Mutations in a nanobody designed against a DUF2344 domain protein

The target was the DUF2344 domain-containing protein of Tissierellia bacterium.

Target sequence: MNVRLRFEKLGVMQFLSHLEVLKTWEQIFRREQIPMIYSEGFNPRPKMNFALPLAVGIQALHDYLEVEVEDGFDIDRFLTMDMPPGLKVTEAKVVEDSKALMAFVSSADFLITGDLEALKEGLSRDELLFRKHTKKGERIKDAKPLIIDYKINPDYLWVHLKAGSVDNLKPTDLLSTLVAEPKDVFDYEIIRIDVYDETGRSLWLR

Starting nanobody, numbered sequentially along the chain: QVQLVESGGGLVQAEGSLRLSCLVSGDTSDTAFWGWYRQAPGKQREFVARISHSDSTDYADSVRGRFTISKDNSKKTLYLQMGSLQPEDTAVYYCRLIGGRDYWGQGTQVTVSS

Structure prediction before any mutation:
Amino acid sequence: MNVRLRFEKLGVMQFLSHLEVLKTWEQIFRREQIPMIYSEGFNPRPKMNFALPLAVGIQALHDYLEVEVEDGFDIDRFLTMDMPPGLKVTEAKVVEDSKALMAFVSSADFLITGDLEALKEGLSRDELLFRKHTKKGERIKDAKPLIIDYKINPDYLWVHLKAGSVDNLKPTDLLSTLVAEPKDVFDYEIIRIDVYDETGRSLWLR
Amino acid sequence: QVQLVESGGGLVQAEGSLRLSCLVSGDTSDTAFWGWYRQAPGKQREFVARISHSDSTDYADSVRGRFTISKDNSKKTLYLQMGSLQPEDTAVYYCRLIGGRDYWGQGTQVTVSS
């Protein structure tokens, strides 16, 4: 059976690479004796699918992982696992066996804190150009069409960005268009609030 | 239901110190940041201090170096240590949770006499 986990990734957990995050989840499921279904082939892996990768240095309040486990497993066991500080399963539910969870992702929203006065002028510009490395070399991309919405307050910036396999804007790439120097991006704290499908609904609500 | 209850306000002389507390109850899983705000008579509510999950802090320029925000997750309590208080710090102080939802306390009065 397929189970969707809603989880948070906070604090020091933000500094793990994607591979370290995958390894961490595999180790937790092994230690907790979760009856994972494994892939076929020479080097079988637990069947796990993340909704949307999260860049190093970004936290998440509501993120998603789908796992395949043996039928009849009590999925409430996911809510009581011994987890490292900053990683916690907050909700679990059985879902139908369907396409990879990533295929439903269309957008995500974020809170950003730091020196917001430095960002205000840039957010009003018609174009927000950044460099993106591709197989054919560097391309100049405009972040502006990838911003669905934003709200700037004196003490935080909320942004709703296109995300997923079709269109994707990382909040760090957005910030790189707004700050005076590339290194200034690291002075901001970024937390992903939730991940949404093409209808604008949380992936938790399907 | 999330509830925020501020305490520790009162009357204090200039150059004095005061510690505010905010007891947090309910489901706070939706919280990205914790903060203190204040509203002086006839003025708009203004930012004072903020703390994140990683204990990163930020302060309004008017309080930087005099005020310290902290939290104790085990006690579910947010703190504001206020030092070198001046009459212009007189205000109602509010704690706030910022995230997917936005929560405010009812406030506590701080009055600084000369």

All structures and outcomes described here were computed rather than measured, and real binding may differ.

1. The H53L mutant scored below the starting design. In CDR2, H53 had rested against target L10, whereas the mutant could not be placed reliably on the target. Leucine would seem a natural partner for another leucine, so the flat ring or polar nitrogens of histidine may have supplied something that hydrophobicity alone could not.

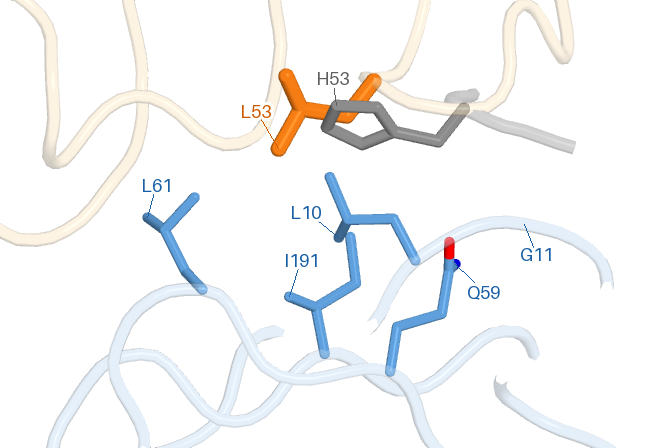
H53L near target L10, Q59 and L61, with the old side chain gray, the new one orange and target residues blue. These views use one predicted model apiece and draw its polar contacts as dashes; some don't hold up in repeat predictions, and the text doesn't count them.

2. S54R was predicted to diminish binding greatly. The CDR2 serine had donated a hydrogen bond to target E189, and with arginine no dependable complex emerged. Although arginine complements glutamate in charge, it was probably too long for a site suited to a short hydroxyl side chain.

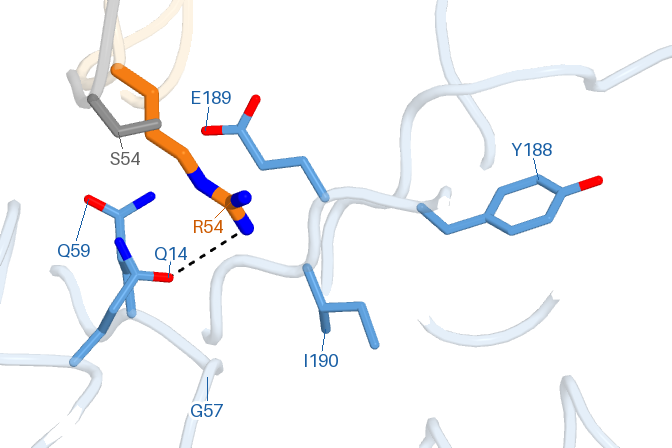
S54R with target Q14, Q59, Y188 and E189.

3. The CDR2 double mutant S52L/H53N was a far poorer predicted binder. S52 had hydrogen-bonded to target E189 and H53 had touched target L10, but the mutant's placement was uncertain. A hydroxyl and a ring were removed together, so the loss could not be assigned to either.

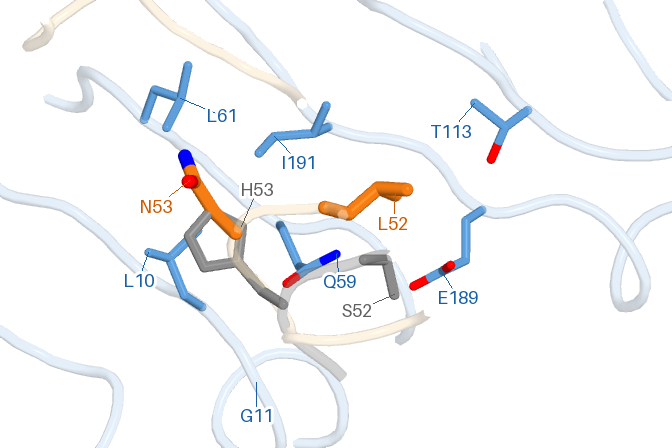
S52L/H53N with target L10, L61, T113 and E189.

4. R50Y scored far below the incumbent, still the starting design. R50, in CDR2, had lain against target T113 and D155 and hydrogen-bonded to the backbone of the latter. The mutant had no convincing binding mode, perhaps because a rigid, neutral ring fitted poorly where a flexible, positive chain had approached an acidic residue.

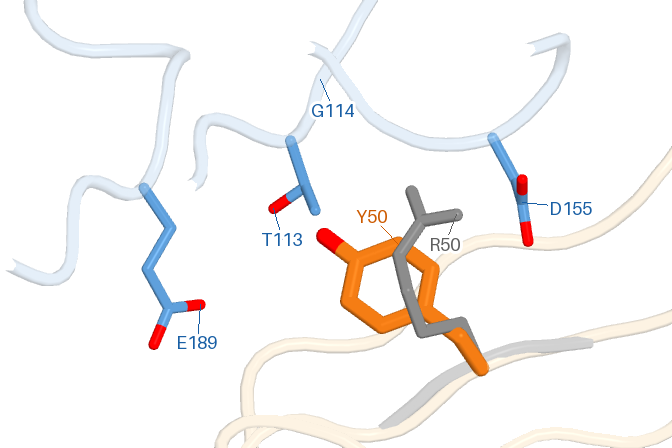
R50Y laid onto the earlier design's pose, with target T113, G114, D155 and E189.

5. G100H was expected to reduce affinity sharply. The CDR3 glycine had only grazed target I193, and the histidine mutant found no well-defined position on the target. That faint contact hardly explained the loss; the loop may have needed glycine's small size or backbone freedom.

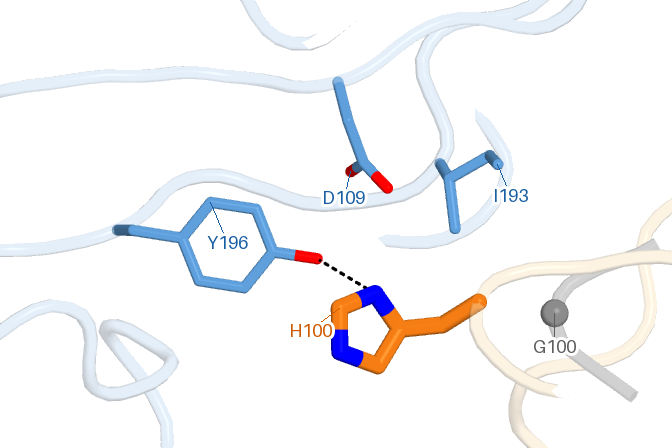
G100H with target D109, I193 and Y196.

6. R50K scored about level with the incumbent and was not retained. Lysine kept the contact with target T113 but lost both the packing on target D155 and the hydrogen bond to its backbone. Those interactions therefore appeared dispensable, and the contrast with tyrosine suggested that flexibility or positive charge mattered more.

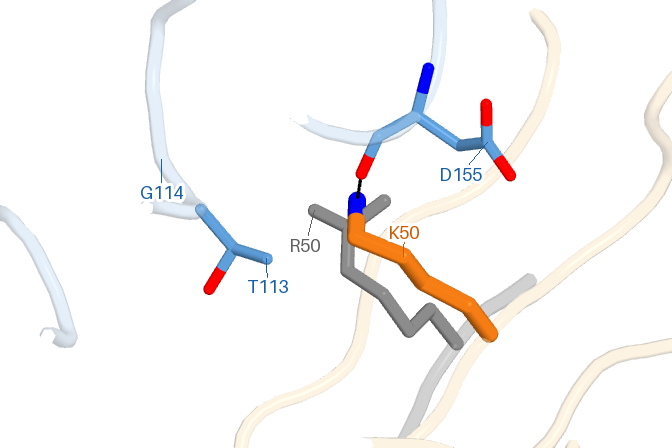
R50K with target T113, G114 and D155.

7. S52L/D102E was predicted to bind more tightly and became the incumbent. L52 packed against target E189 in place of the serine's hydrogen bond, while nanobody S56 gained a hydrogen bond to that glutamate. In CDR3, D102 had lacked a stable partner, but E102, one methylene longer, hydrogen-bonded to target Y156. Either mutation could have produced the gain. Leucine was evidently acceptable at position 52 here, which cast suspicion on H53N in the earlier double mutant.

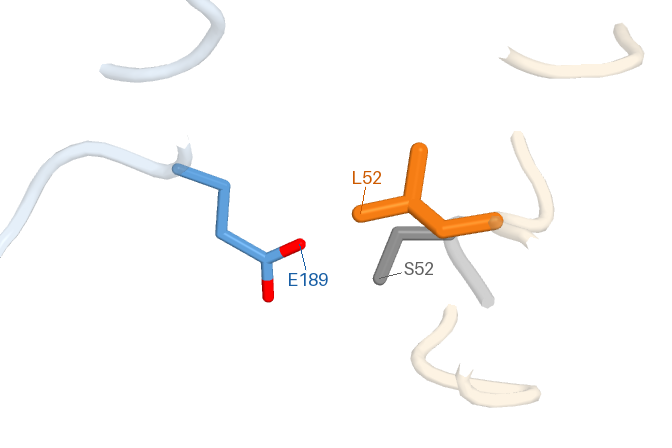
S52L beside target E189.

8. H53T was a poorer predicted binder than the new incumbent. H53 had by then spanned target L10 and L61, whereas threonine reached only L61, and nanobody F33 also lost contact with target T113. The shorter, branched side chain apparently covered less of this hydrophobic patch than the ring had.

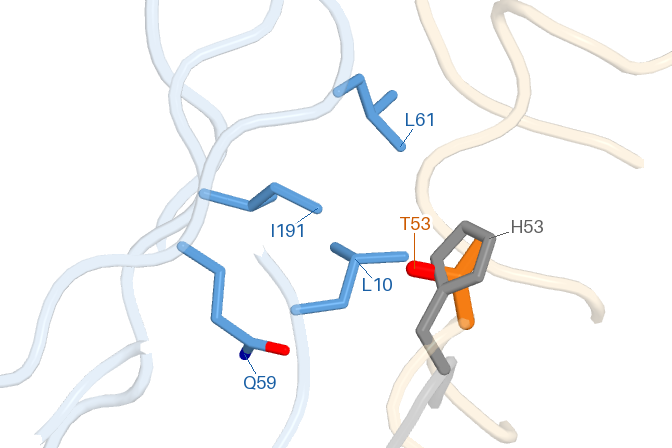
H53T with target L10, Q59, L61 and I191.

9. S56N was expected to enhance affinity and was carried forward. Like the serine it replaced in CDR2, asparagine hydrogen-bonded to target E189, but it also packed against that residue. The somewhat larger amide plausibly added contact surface while preserving a donor for the carboxylate.

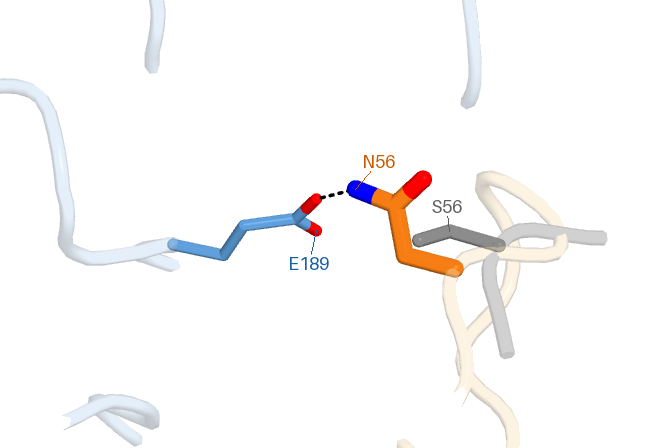
S56N beside target E189.

10. S54T/I98A scored far below the incumbent. S54 had hydrogen-bonded to target E189, and I98 in CDR3 had packed against target Y156; no trustworthy complex was obtained for the mutant. Threonine's extra methyl group may have crowded the first site, or alanine may have left a gap at the second, but the two effects could not be separated.

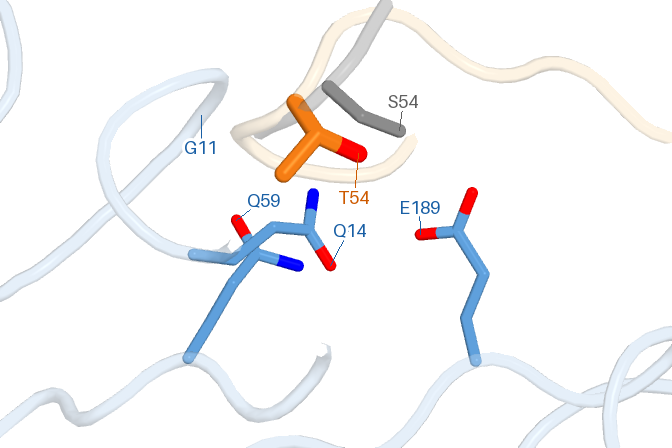
S54T laid onto the earlier design's pose, with target G11, Q14, Q59 and E189.

11. G100L was predicted to bind more weakly. Leucine packed against target H62 and I193, where glycine had merely brushed I193, so the contacts did not account for the decline. As with histidine, adding a side chain may have disturbed the preferred shape of CDR3.

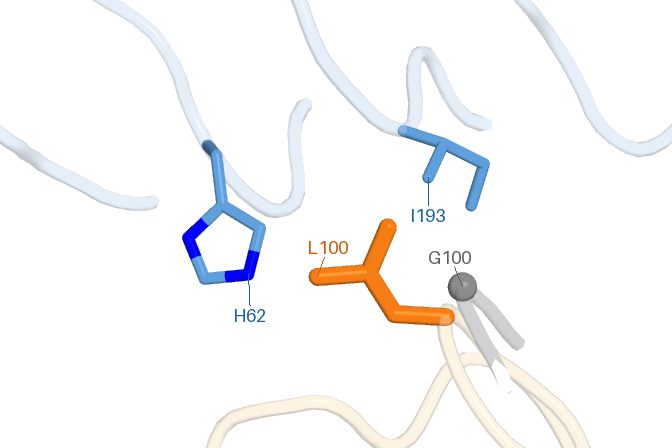
G100L with target H62 and I193.

12. The CDR3 double mutant R96Y/G99P was predicted to diminish binding severely. R96 had formed a salt bridge with target D155, and G99 had lightly touched target L111 and I193. The mutant's position on the target was unresolved. Tyrosine removed the charge pairing and proline restricted the backbone, and either could have been responsible.

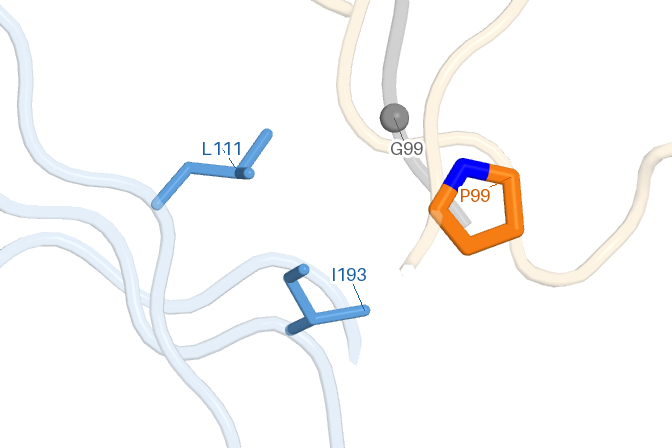
G99P with target L111 and I193.

13. H53Y was a much poorer predicted binder. Histidine had contacted target L10 and L61, but tyrosine gave no reliable docked arrangement, so aromatic character alone did not suffice. Taken with the leucine, threonine and asparagine mutants, this suggested a site sensitive to the particular size, shape and polarity of histidine.

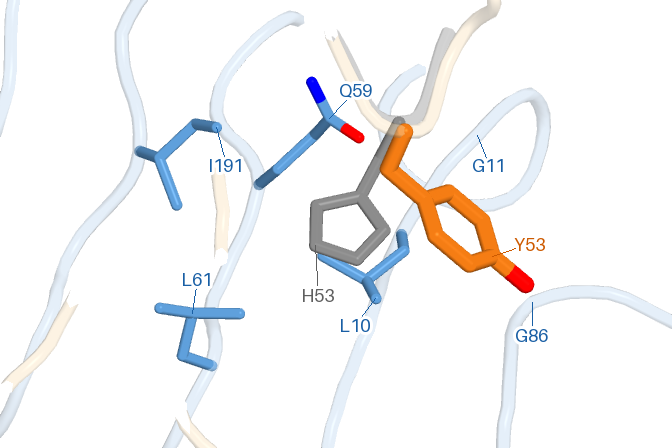
H53Y with target L10, G11, Q59 and L61.

14. F33M was predicted to boost binding and replaced the incumbent. In CDR1, F33 had packed against target L111, T113 and Y156; methionine kept Y156, gave up the other two and reached target D155. Nanobody R50 also lost its contacts with target T113 and D155, including the backbone hydrogen bond. The gain was not obvious from these contacts, although a flexible, unbranched side chain may have fitted beside target D155 and Y156 better than a rigid ring.

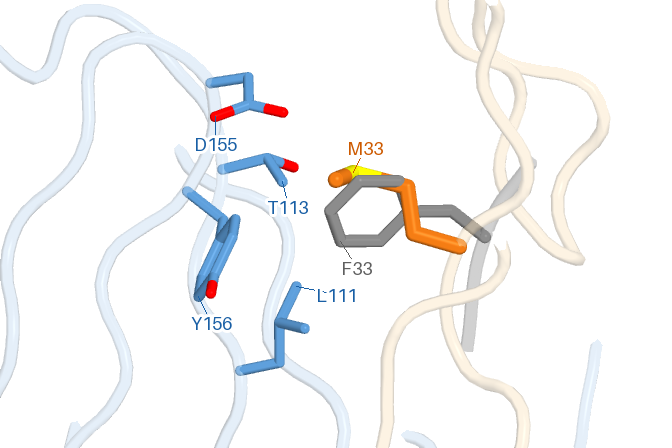
F33M with target L111, T113, D155 and Y156.

15. G100Y scored below the incumbent. Tyrosine lay against target H62, I193 and D194, well beyond glycine's slight touch on I193. Nanobody R50 regained target T113, but H53 lost target L61. Bulk in CDR3 may have shifted the nanobody at the expense of CDR2, and the result agreed with those for histidine and leucine in favoring glycine.

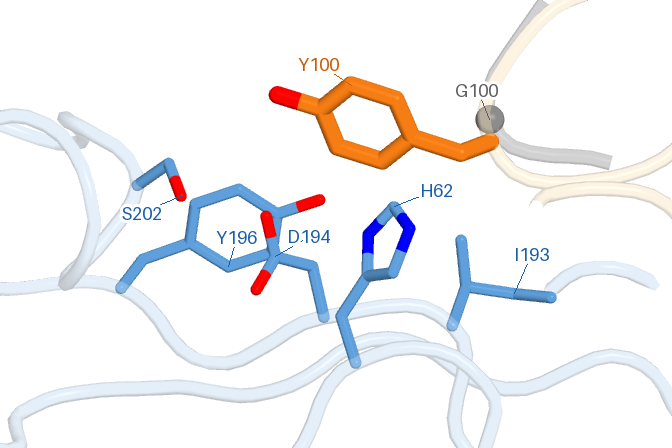
G100Y with target H62, I193, D194 and Y196.

The best design was the incumbent from mutant 14, which carried F33M/S52L/S56N/D102E. It scored far above the starting design, although its interface was modelled with only moderate confidence. The hydrogen bonds seen when N56 and E102 were introduced were not among its steady contacts, leaving their structural roles uncertain.

Final nanobody: QVQLVESGGGLVQAEGSLRLSCLVSGDTSDTAMWGWYRQAPGKQREFVARILHSDNTDYADSVRGRFTISKDNSKKTLYLQMGSLQPEDTAVYYCRLIGGREYWGQGTQVTVSS

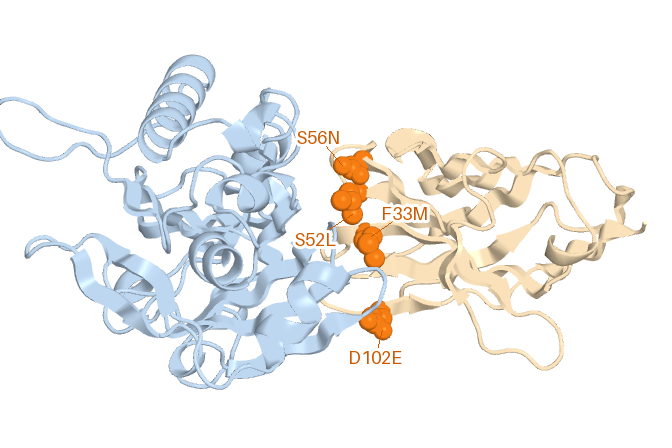
The final complex, with the target pale blue, the nanobody pale orange and the side chains that differ from the start as orange spheres.

Overall, the predictions favored a binder that surrounded target D155 and Y156. D155 received a salt bridge from nanobody R96, a hydrogen bond from framework Y37, and packing from Y37, framework F47 and M33. Y156 was met by the nonpolar, non-aromatic side chains of M33 and I98. Methionine was preferred to phenylalanine at position 33, whereas R96 and I98 were altered only in double mutants, so their individual importance remained an inference.

At target E189, the predictions favored small, neutral hydrogen-bond donors, serine at nanobody position 54 and asparagine at 56, alongside L52, which packed on target E189 and T113. The hydrophobic target residues were covered by compact side chains, with H53 on L10 and L61, and A32 on L111 and I191. E102 was favored only in company with L52.

The changes to avoid, according to the predictions, were replacement of nanobody H53, arginine at position 54, tyrosine at 50 (where arginine and lysine both served), and bulky side chains at 100, where glycine did best even when larger residues touched more of the target.